Biochemist: The target is a BolA-like protein from Bdellovibrionales: MSTRDERILQALVELKPVDIKLVNDSHKHAGHTQHLGGAGFTGDTHYKLQIVSDLFKGVSRIDRQRMVMDLLKPEFASGLHALEIKARSPEEV

The starting nanobody is: QLQLVESGGGLVQAGGSMRLSCAASRNILLLTMGWHRQAPGKQRELVAKIVVSLTIYADSVKGRFTISRDNTKNTVYLQMNSLKVEDTAVYYCAAIDVTVPKQYWGQGTQVTVSS

Structure prediction before any mutation:
């Protein structure tokens, strides 16, 4: 059984990251875990992501966000509520 | 806390092979694991790392070294082939927990490549 942390990291492999930071902020937002009417949406709902990849070179901030969000659609469908994304190329670090 | 214990270093002839191991004291699934080295008089440099499942190598070792991991043993390996005298260094295992701002180092293992 894999955790949401593990599934997010594994999904992001397609972006060939040279660095990743993934902070689980869910405890700061405990009152916000119920958003689709299901009583079972507890736990890991709010994350901050920092990701560094050569694939972001020359890519706009909005498109970088879309690249990440597309890979994580299954997590949003299964209870990921909020994701703050900082996506940089290596030269921007 | 995370403890890293390197093993496998020693003396080897140029052209030879050696495998380094790094045993972690806990599950490594959420760790970026890697090997760095420091030669006499030089700065410590990245040799290889695994970010999730993606392997990354320094240009100087690409094609000769292979990093791998065994999650059931919480161990990461560095297979070093076609060794050169300039590969002589202390090799350090490193781990970064991707969920917190913390980096961990082993004590290092000496690799000496003789001509």
């Amino acid at each position: 059984m894999s955790t949401r942390d593990e599934r997010i990291l594994q999904a992001l492999v397609e972006l060939k990251p040279v660095d990743i930071k993934l902070v689980n902020d869910s405890h700061k937002h405990a009152g916000h875990t119920q958003h689709l009417g299901g009583a079972g949406f507890t736990g890991d709902t709010h994350y901050k992501l920092q990701i560094v990849s050569d694939l972001f070179k020359g890519v706009s901030r909005i498109d970088r966000q879309r690249m990440v969000m597309d890979l994580l659609k299954p997590e949003f469908a299964s209870g990921l509520h909020a994701l703050e994304i900082k996506a940089r190329s290596p030269e921007e670090v | 806390q995370l403890q890293l214990v390197e093993s496998g270093g020693g003396l080897v002839q140029a052209g030879g092979s050696m495998r380094l191991s790094c045993a972690a004291s806990r599950n490594i699934l959420l760790l970026t694991m890697g090997w760095h080295r420091q030669a006499p008089g030089k700065q410590r440099e990245l040799v290889a790392k695994i970010v999730v499942s993606l392997t990354i190598y320094a240009d100087s070792v690409k094609g000769r070294f292979t990093i791998s991991r065994d999650n059931t043993k919480n161990t990461v390996y560095l297979q070093m082939n076609s060794l050169k005298v300039e590969d002589t260094a202390v090799y350090y295992c490193a781990a970064i927990d991707v969920t917190v701002p913390k980096q961990y180092w082993g004590q290092g293992t000496q690799v000496t490549v003789s001509s």

Structural biologist: Every structure and binding outcome here is a computer prediction, with nothing measured.

Biochemist: Numbering sequentially along each chain, what happens with I to Y at position 56 and I to D at position 96 of the binder?

Structural biologist: The pair is favored by the calculation and becomes the reference. In CDR2, Y56 keeps isoleucine's packing against target V18 and adds hydrogen bonds to the backbone of target K16 and P17. In CDR3, D96 grazes target K21, where I96 had no lasting contact. Binder D97 and V100 gain backbone hydrogen bonds to that lysine, and binder V51 reaches V18. This design alone cannot divide the credit.

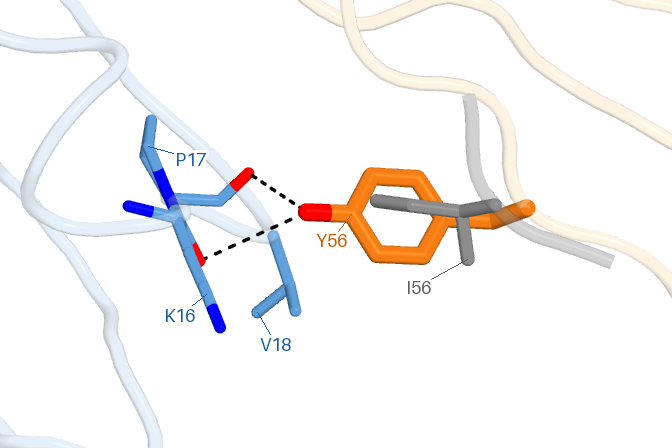
I to Y at position 56 beside target K16, P17 and V18, with the old side chain gray, the new one orange and target residues blue. These views use one predicted model apiece and draw its polar contacts as dashes; only those that persist from model to model count as bonds in the text.

Biochemist: What about V to D at position 98?

Structural biologist: It is strongly disfavored by the calculation, and the binder has no reliable placement. V98 rests against target L9 and pairs backbone to backbone with the target strand at L22. A carboxylate is probably costly to bury beside that leucine.

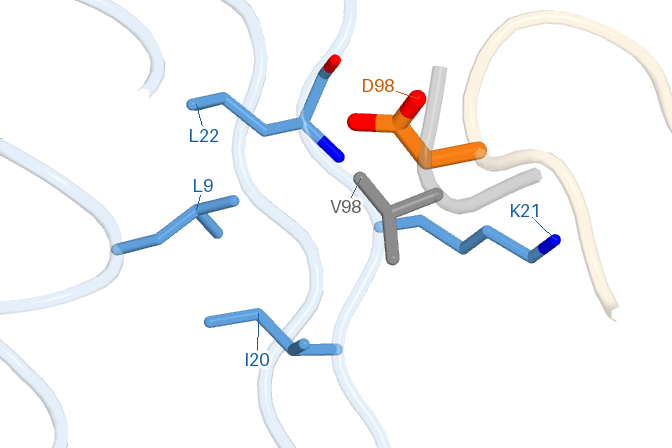
V to D at position 98, overlaid on the earlier pose, with target L9, I20, K21 and L22.

Biochemist: And L to I at position 30 with V to E at position 98?

Structural biologist: That design is computed to be highly unfavorable, with no trustworthy pose. In the reference, binder L30 lies against D5 and E6 on the target helix. Another acid at 98 is the likelier culprit, though the replacement at 30 may contribute.

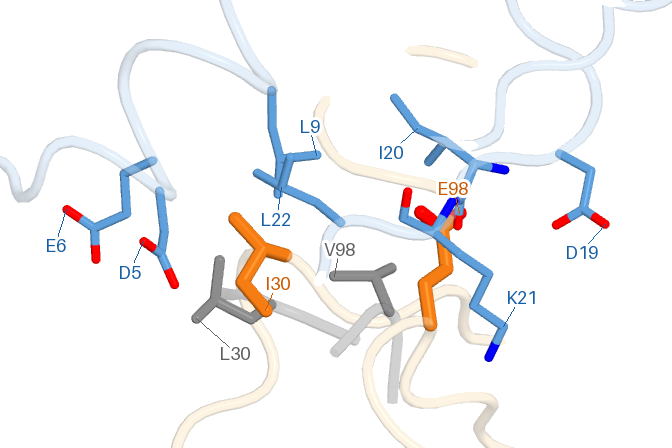
L to I at position 30 and V to E at position 98, overlaid on the earlier pose, near target D5, E6, L9 and L22.

Biochemist: How does S to L at position 53 fare with Y to M at position 56?

Structural biologist: The calculation strongly disfavors it and cannot place the binder confidently. S53 only brushes target Q10 and V13, and leucine might crowd that helix. Methionine lacks the hydroxyl that Y56 can offer the target backbone. Either could be responsible.

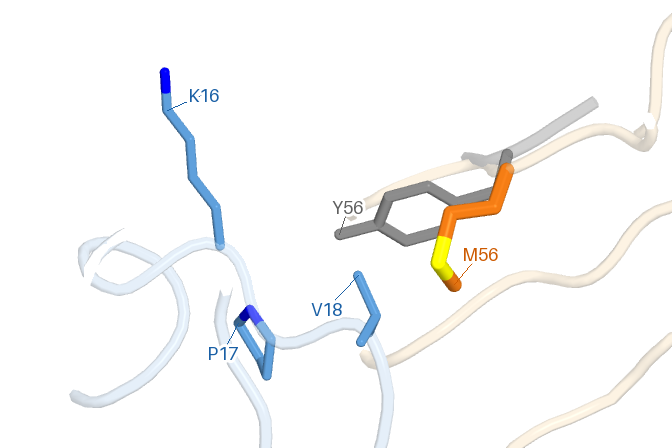
Y to M at position 56, with target K16, P17 and V18.

Biochemist: What does T to W at position 99 do?

Structural biologist: It is computed to be very unfavorable, leaving the pose uncertain. T99 skims target D5, L22 and V23. A bulky indole may not fit so close to the paired backbones.

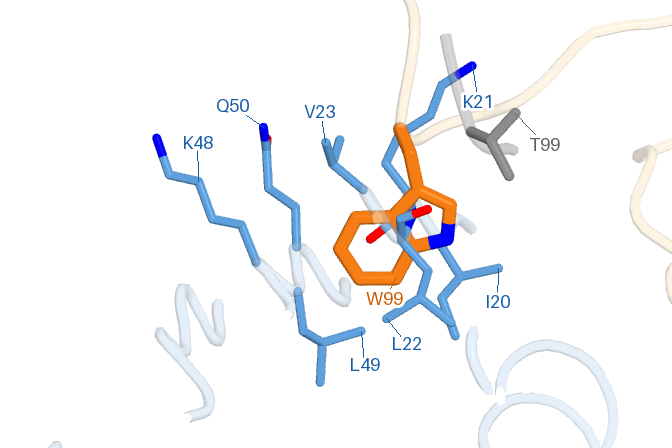
T to W at position 99, overlaid on the earlier pose, with target I20 to V23 and K48 to Q50.

Biochemist: And L to R at position 29?

Structural biologist: This replacement is computed to be favorable and joins the reference. L29, in CDR1, hardly reaches target E6, whereas arginine forms a salt bridge with it. Complementing that acid plausibly outweighs two losses: binder V51's packing on target V18, and binder V100's hydrogen bond to target K21.

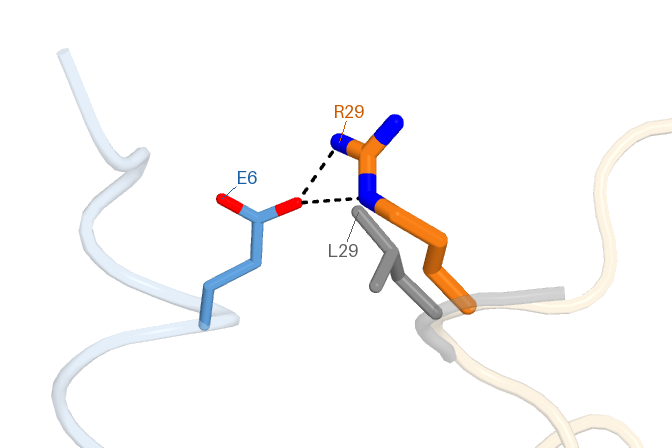
L to R at position 29, with target E6.

Biochemist: What about Y to I at position 56, restoring the starting residue?

Structural biologist: The reversal is heavily disfavored by the calculation. Isoleucine still covers target V18, but the hydrogen bonds to target K16 and P17 vanish, and binder V100 regaining its bond to K21 does not compensate. This isolates the tyrosine's contribution and suggests that packing alone is insufficient here.

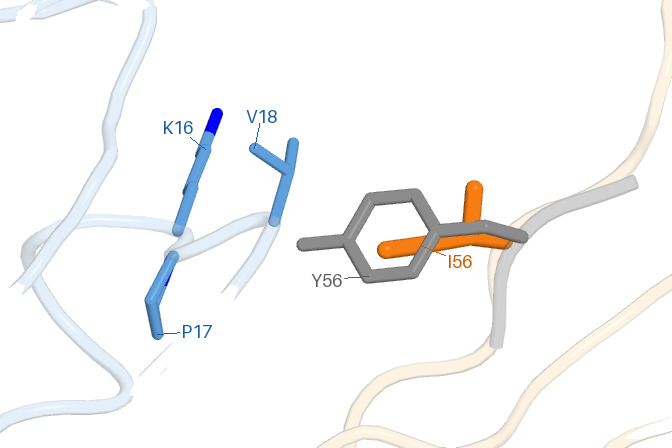
Y to I at position 56, with target K16, P17 and V18.

Biochemist: How about T to Y at position 99?

Structural biologist: It is disfavored by the calculation. Tyrosine retains only a glancing contact with target V23, giving up threonine's light touches on D5 and L22. Together with tryptophan, it suggests that large rings suit this position poorly.

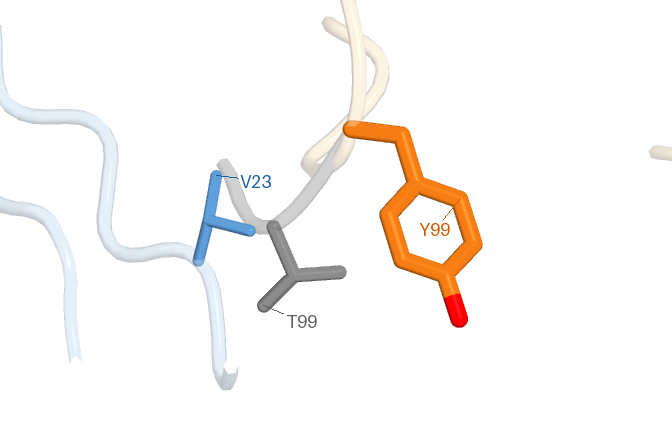
T to Y at position 99 near target V23, with the old binder overlaid on the new pose.

Biochemist: And D to S at position 97?

Structural biologist: That is computed to be very unfavorable. Both residues make only marginal contact with target K21, so the contacts do not explain it. Losing a negative charge near the lysine is one possibility.

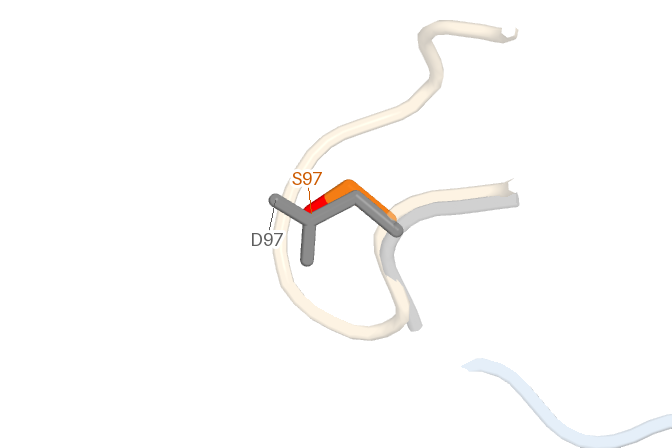
D to S at position 97, with no target residue close enough to draw.

Biochemist: What happens with Y to W at position 56?

Structural biologist: The calculation disfavors it strongly. Tryptophan holds no stable contact, losing both the hydrogen bonds to target K16 and P17 and the packing on V18. Being aromatic is apparently insufficient, perhaps because the larger ring cannot sit where the phenol does.

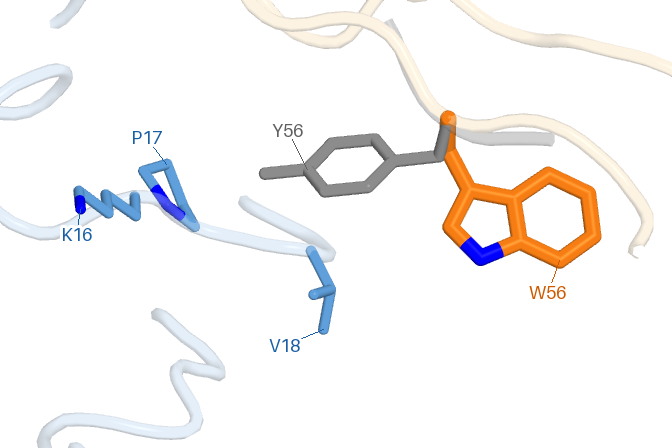
Y to W at position 56, with target K16, P17 and V18.

Biochemist: What of V to L at position 51 together with D to T at position 96?

Structural biologist: The combination is computed to be unfavorable. L51 packs against target L9 and I20, where valine met P17, while T96 grazes target K21 as aspartate did. Binder R29 loses its salt bridge, and Y56 its hydrogen bond to target K16. The longer leucine may shift the binder, but a charge is removed too, so neither replacement takes sole blame.

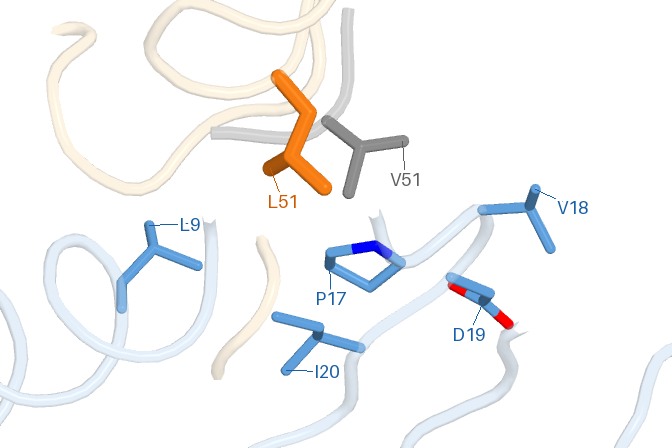
V to L at position 51, with target L9 and P17 to I20.

Biochemist: And D to N at position 96 alone?

Structural biologist: It is disfavored by the calculation. The faint contact with target K21 is unchanged. Since asparagine has nearly the same shape but is neutral, electrostatic attraction to the lysine is a reasonable explanation for aspartate's advantage.

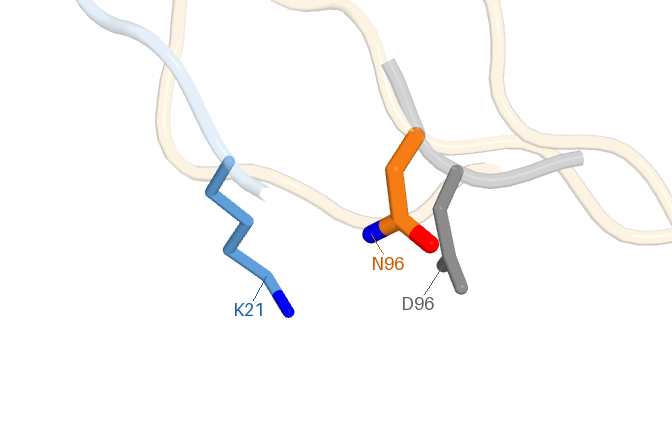
D to N at position 96, with target K21.

Biochemist: How does L to D at position 30 fare?

Structural biologist: It is computed to be highly unfavorable, and no dependable pose emerges. The leucine lies against target D5 and E6, so aspartate would probably be repelled by both acids.

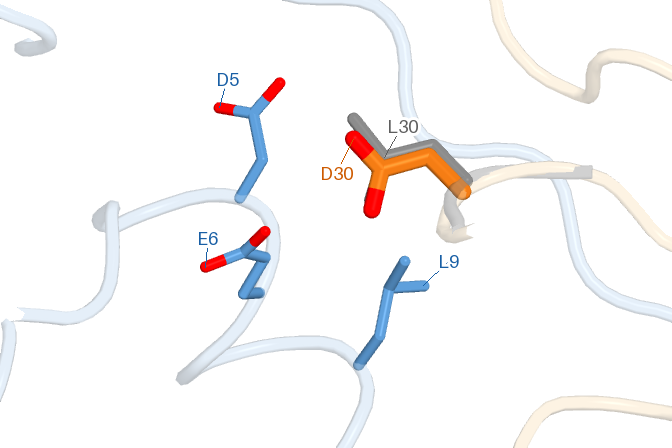
L to D at position 30, overlaid on the earlier pose, with target D5, E6 and L9.

Biochemist: What about Y to R at position 56?

Structural biologist: Arginine is strongly disfavored by the calculation. It preserves the packing on target V18 and the hydrogen bond to the K16 backbone, but loses the bond to P17. A flexible, charged donor seems a poor substitute for a hydroxyl on a rigid ring.

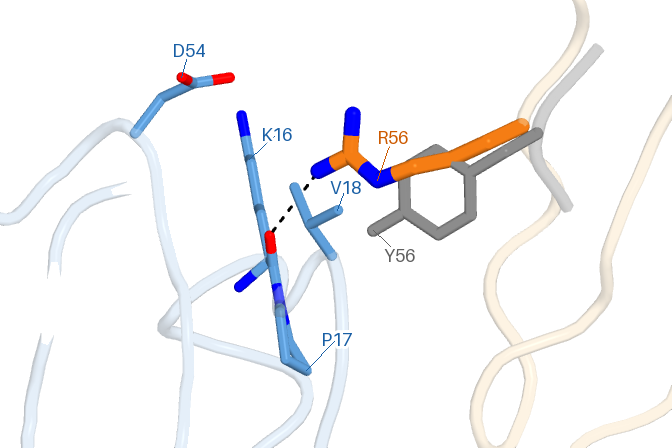
Y to R at position 56, with target K16, P17, V18 and D54.

Biochemist: And Y to V at position 56?

Structural biologist: This design is computed to be very unfavorable. Valine touches target V18, but its side chain cannot hydrogen bond to K16 or P17. Binder V51 picks up packing on target D19 and I20, which apparently cannot make up the difference.

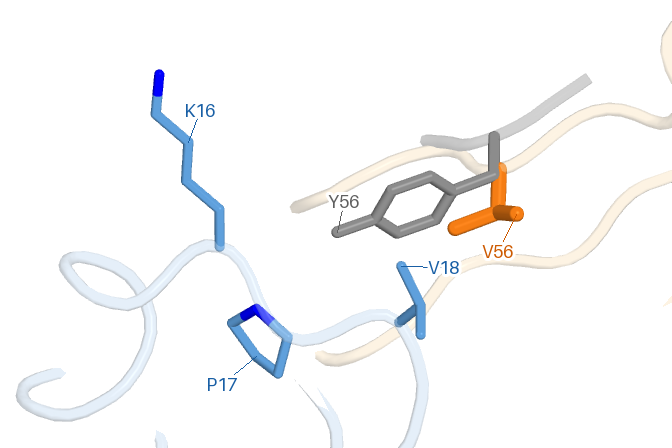
Y to V at position 56, with target K16, P17 and V18.

Biochemist: What comes of Y to M at position 56 with V to Y at position 98?

Structural biologist: The calculation heavily disfavors the pair and finds no convincing pose. Methionine removes the hydroxyl facing the target loop, while a ring at 98 might disrupt the backbone pairing with target L22. Their effects cannot be separated.

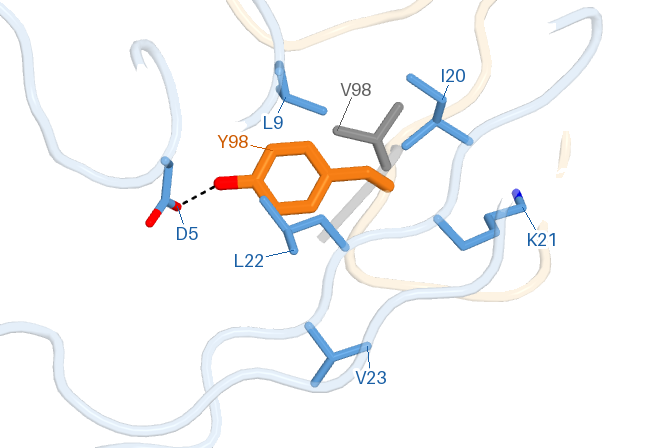
V to Y at position 98, with target D5, L9 and I20 to V23.

Biochemist: How about D to S at position 96?

Structural biologist: Serine is computed to be highly unfavorable. It still brushes target K21, while binder L30 loses its packing on target D5. Every neutral substitute tried for D96 fares worse, consistent with a role for charge, though these small contact changes hardly explain so large a drop.

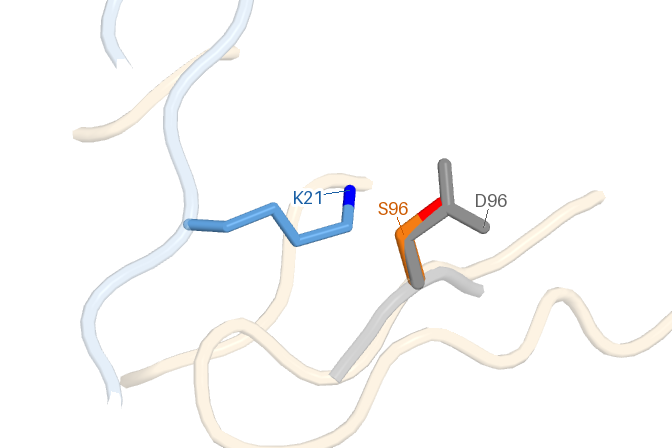
D to S at position 96, with target K21.

Biochemist: And V to I at position 98?

Structural biologist: The calculation favors it, making this design the reference. Isoleucine keeps the backbone hydrogen bond with target L22 and adds packing against L9, I20 and K21. Its extra carbon probably fills space between helix and strand. Binder V51 also regains target V18, while binder L30 loses its packing on D5 and E6.

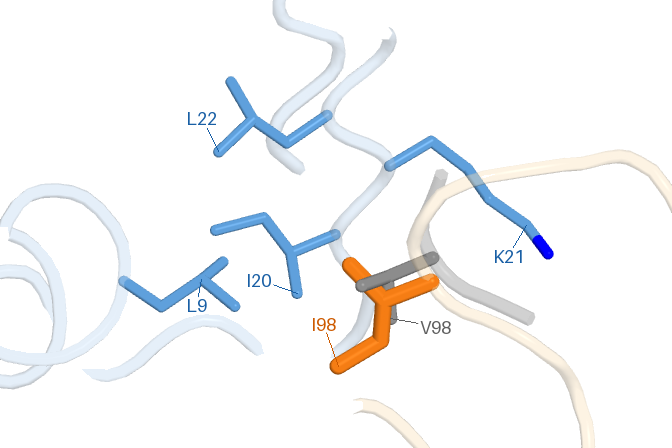
V to I at position 98, with target L9, I20, K21 and L22.

Biochemist: What does L to Y at position 31 do?

Structural biologist: It is computed to be favorable and is kept in the reference. Neither residue has a persistent target contact, so the interface offers no direct explanation. An effect on the binder's loop shape is possible.

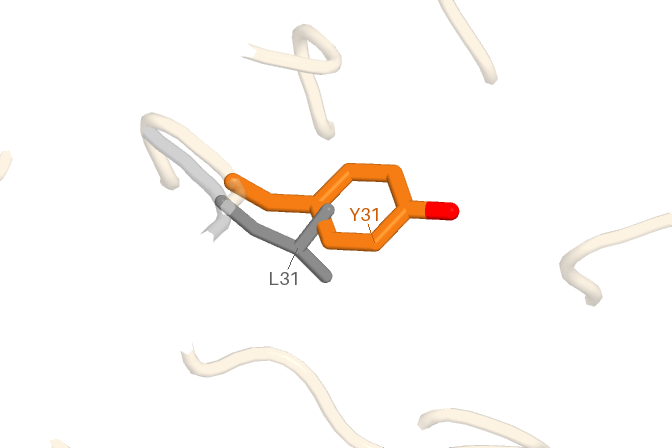
L to Y at position 31, with no target residue close enough to draw.

Biochemist: Which design ranks highest overall?

Structural biologist: The one carrying R29, Y31, Y56, D96 and I98. It is strongly favored over the start by the calculation, with a confidently predicted interface. Its sequence is: QLQLVESGGGLVQAGGSMRLSCAASRNIRLYTMGWHRQAPGKQRELVAKIVVSLTYYADSVKGRFTISRDNTKNTVYLQMNSLKVEDTAVYYCAADDITVPKQYWGQGTQVTVSS

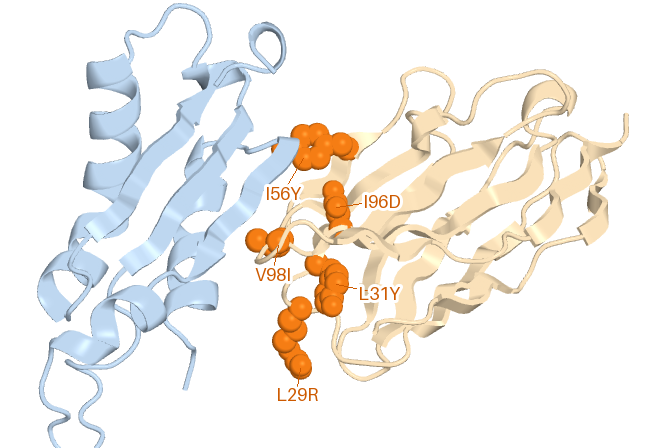
The whole final complex, with the target pale blue, the binder pale orange and side chains that differ from the start as orange spheres.

Biochemist: So what does this target want from a binder?

Structural biologist: The predictions favor hydrogen bonds to its exposed backbone, surrounded by nonpolar packing. In CDR2, that means tyrosine at 56, bonding to target K16 and P17, with binder K49 bonding to the V18 backbone. Aliphatic V51, V52 and L54 cover the target patch formed by L9, V13 and K16 to V18. In CDR3, they favor isoleucine at 98, paired with target L22, and aspartates at 96 and 97 near target K21. In CDR1, they prefer arginine at 29 and tyrosine at 31, although neither is among the final design's main contacts.

The predictions argue against acids at 30 or 98, large rings at 99, neutralizing 96 or 97, and every alternative tried for Y56.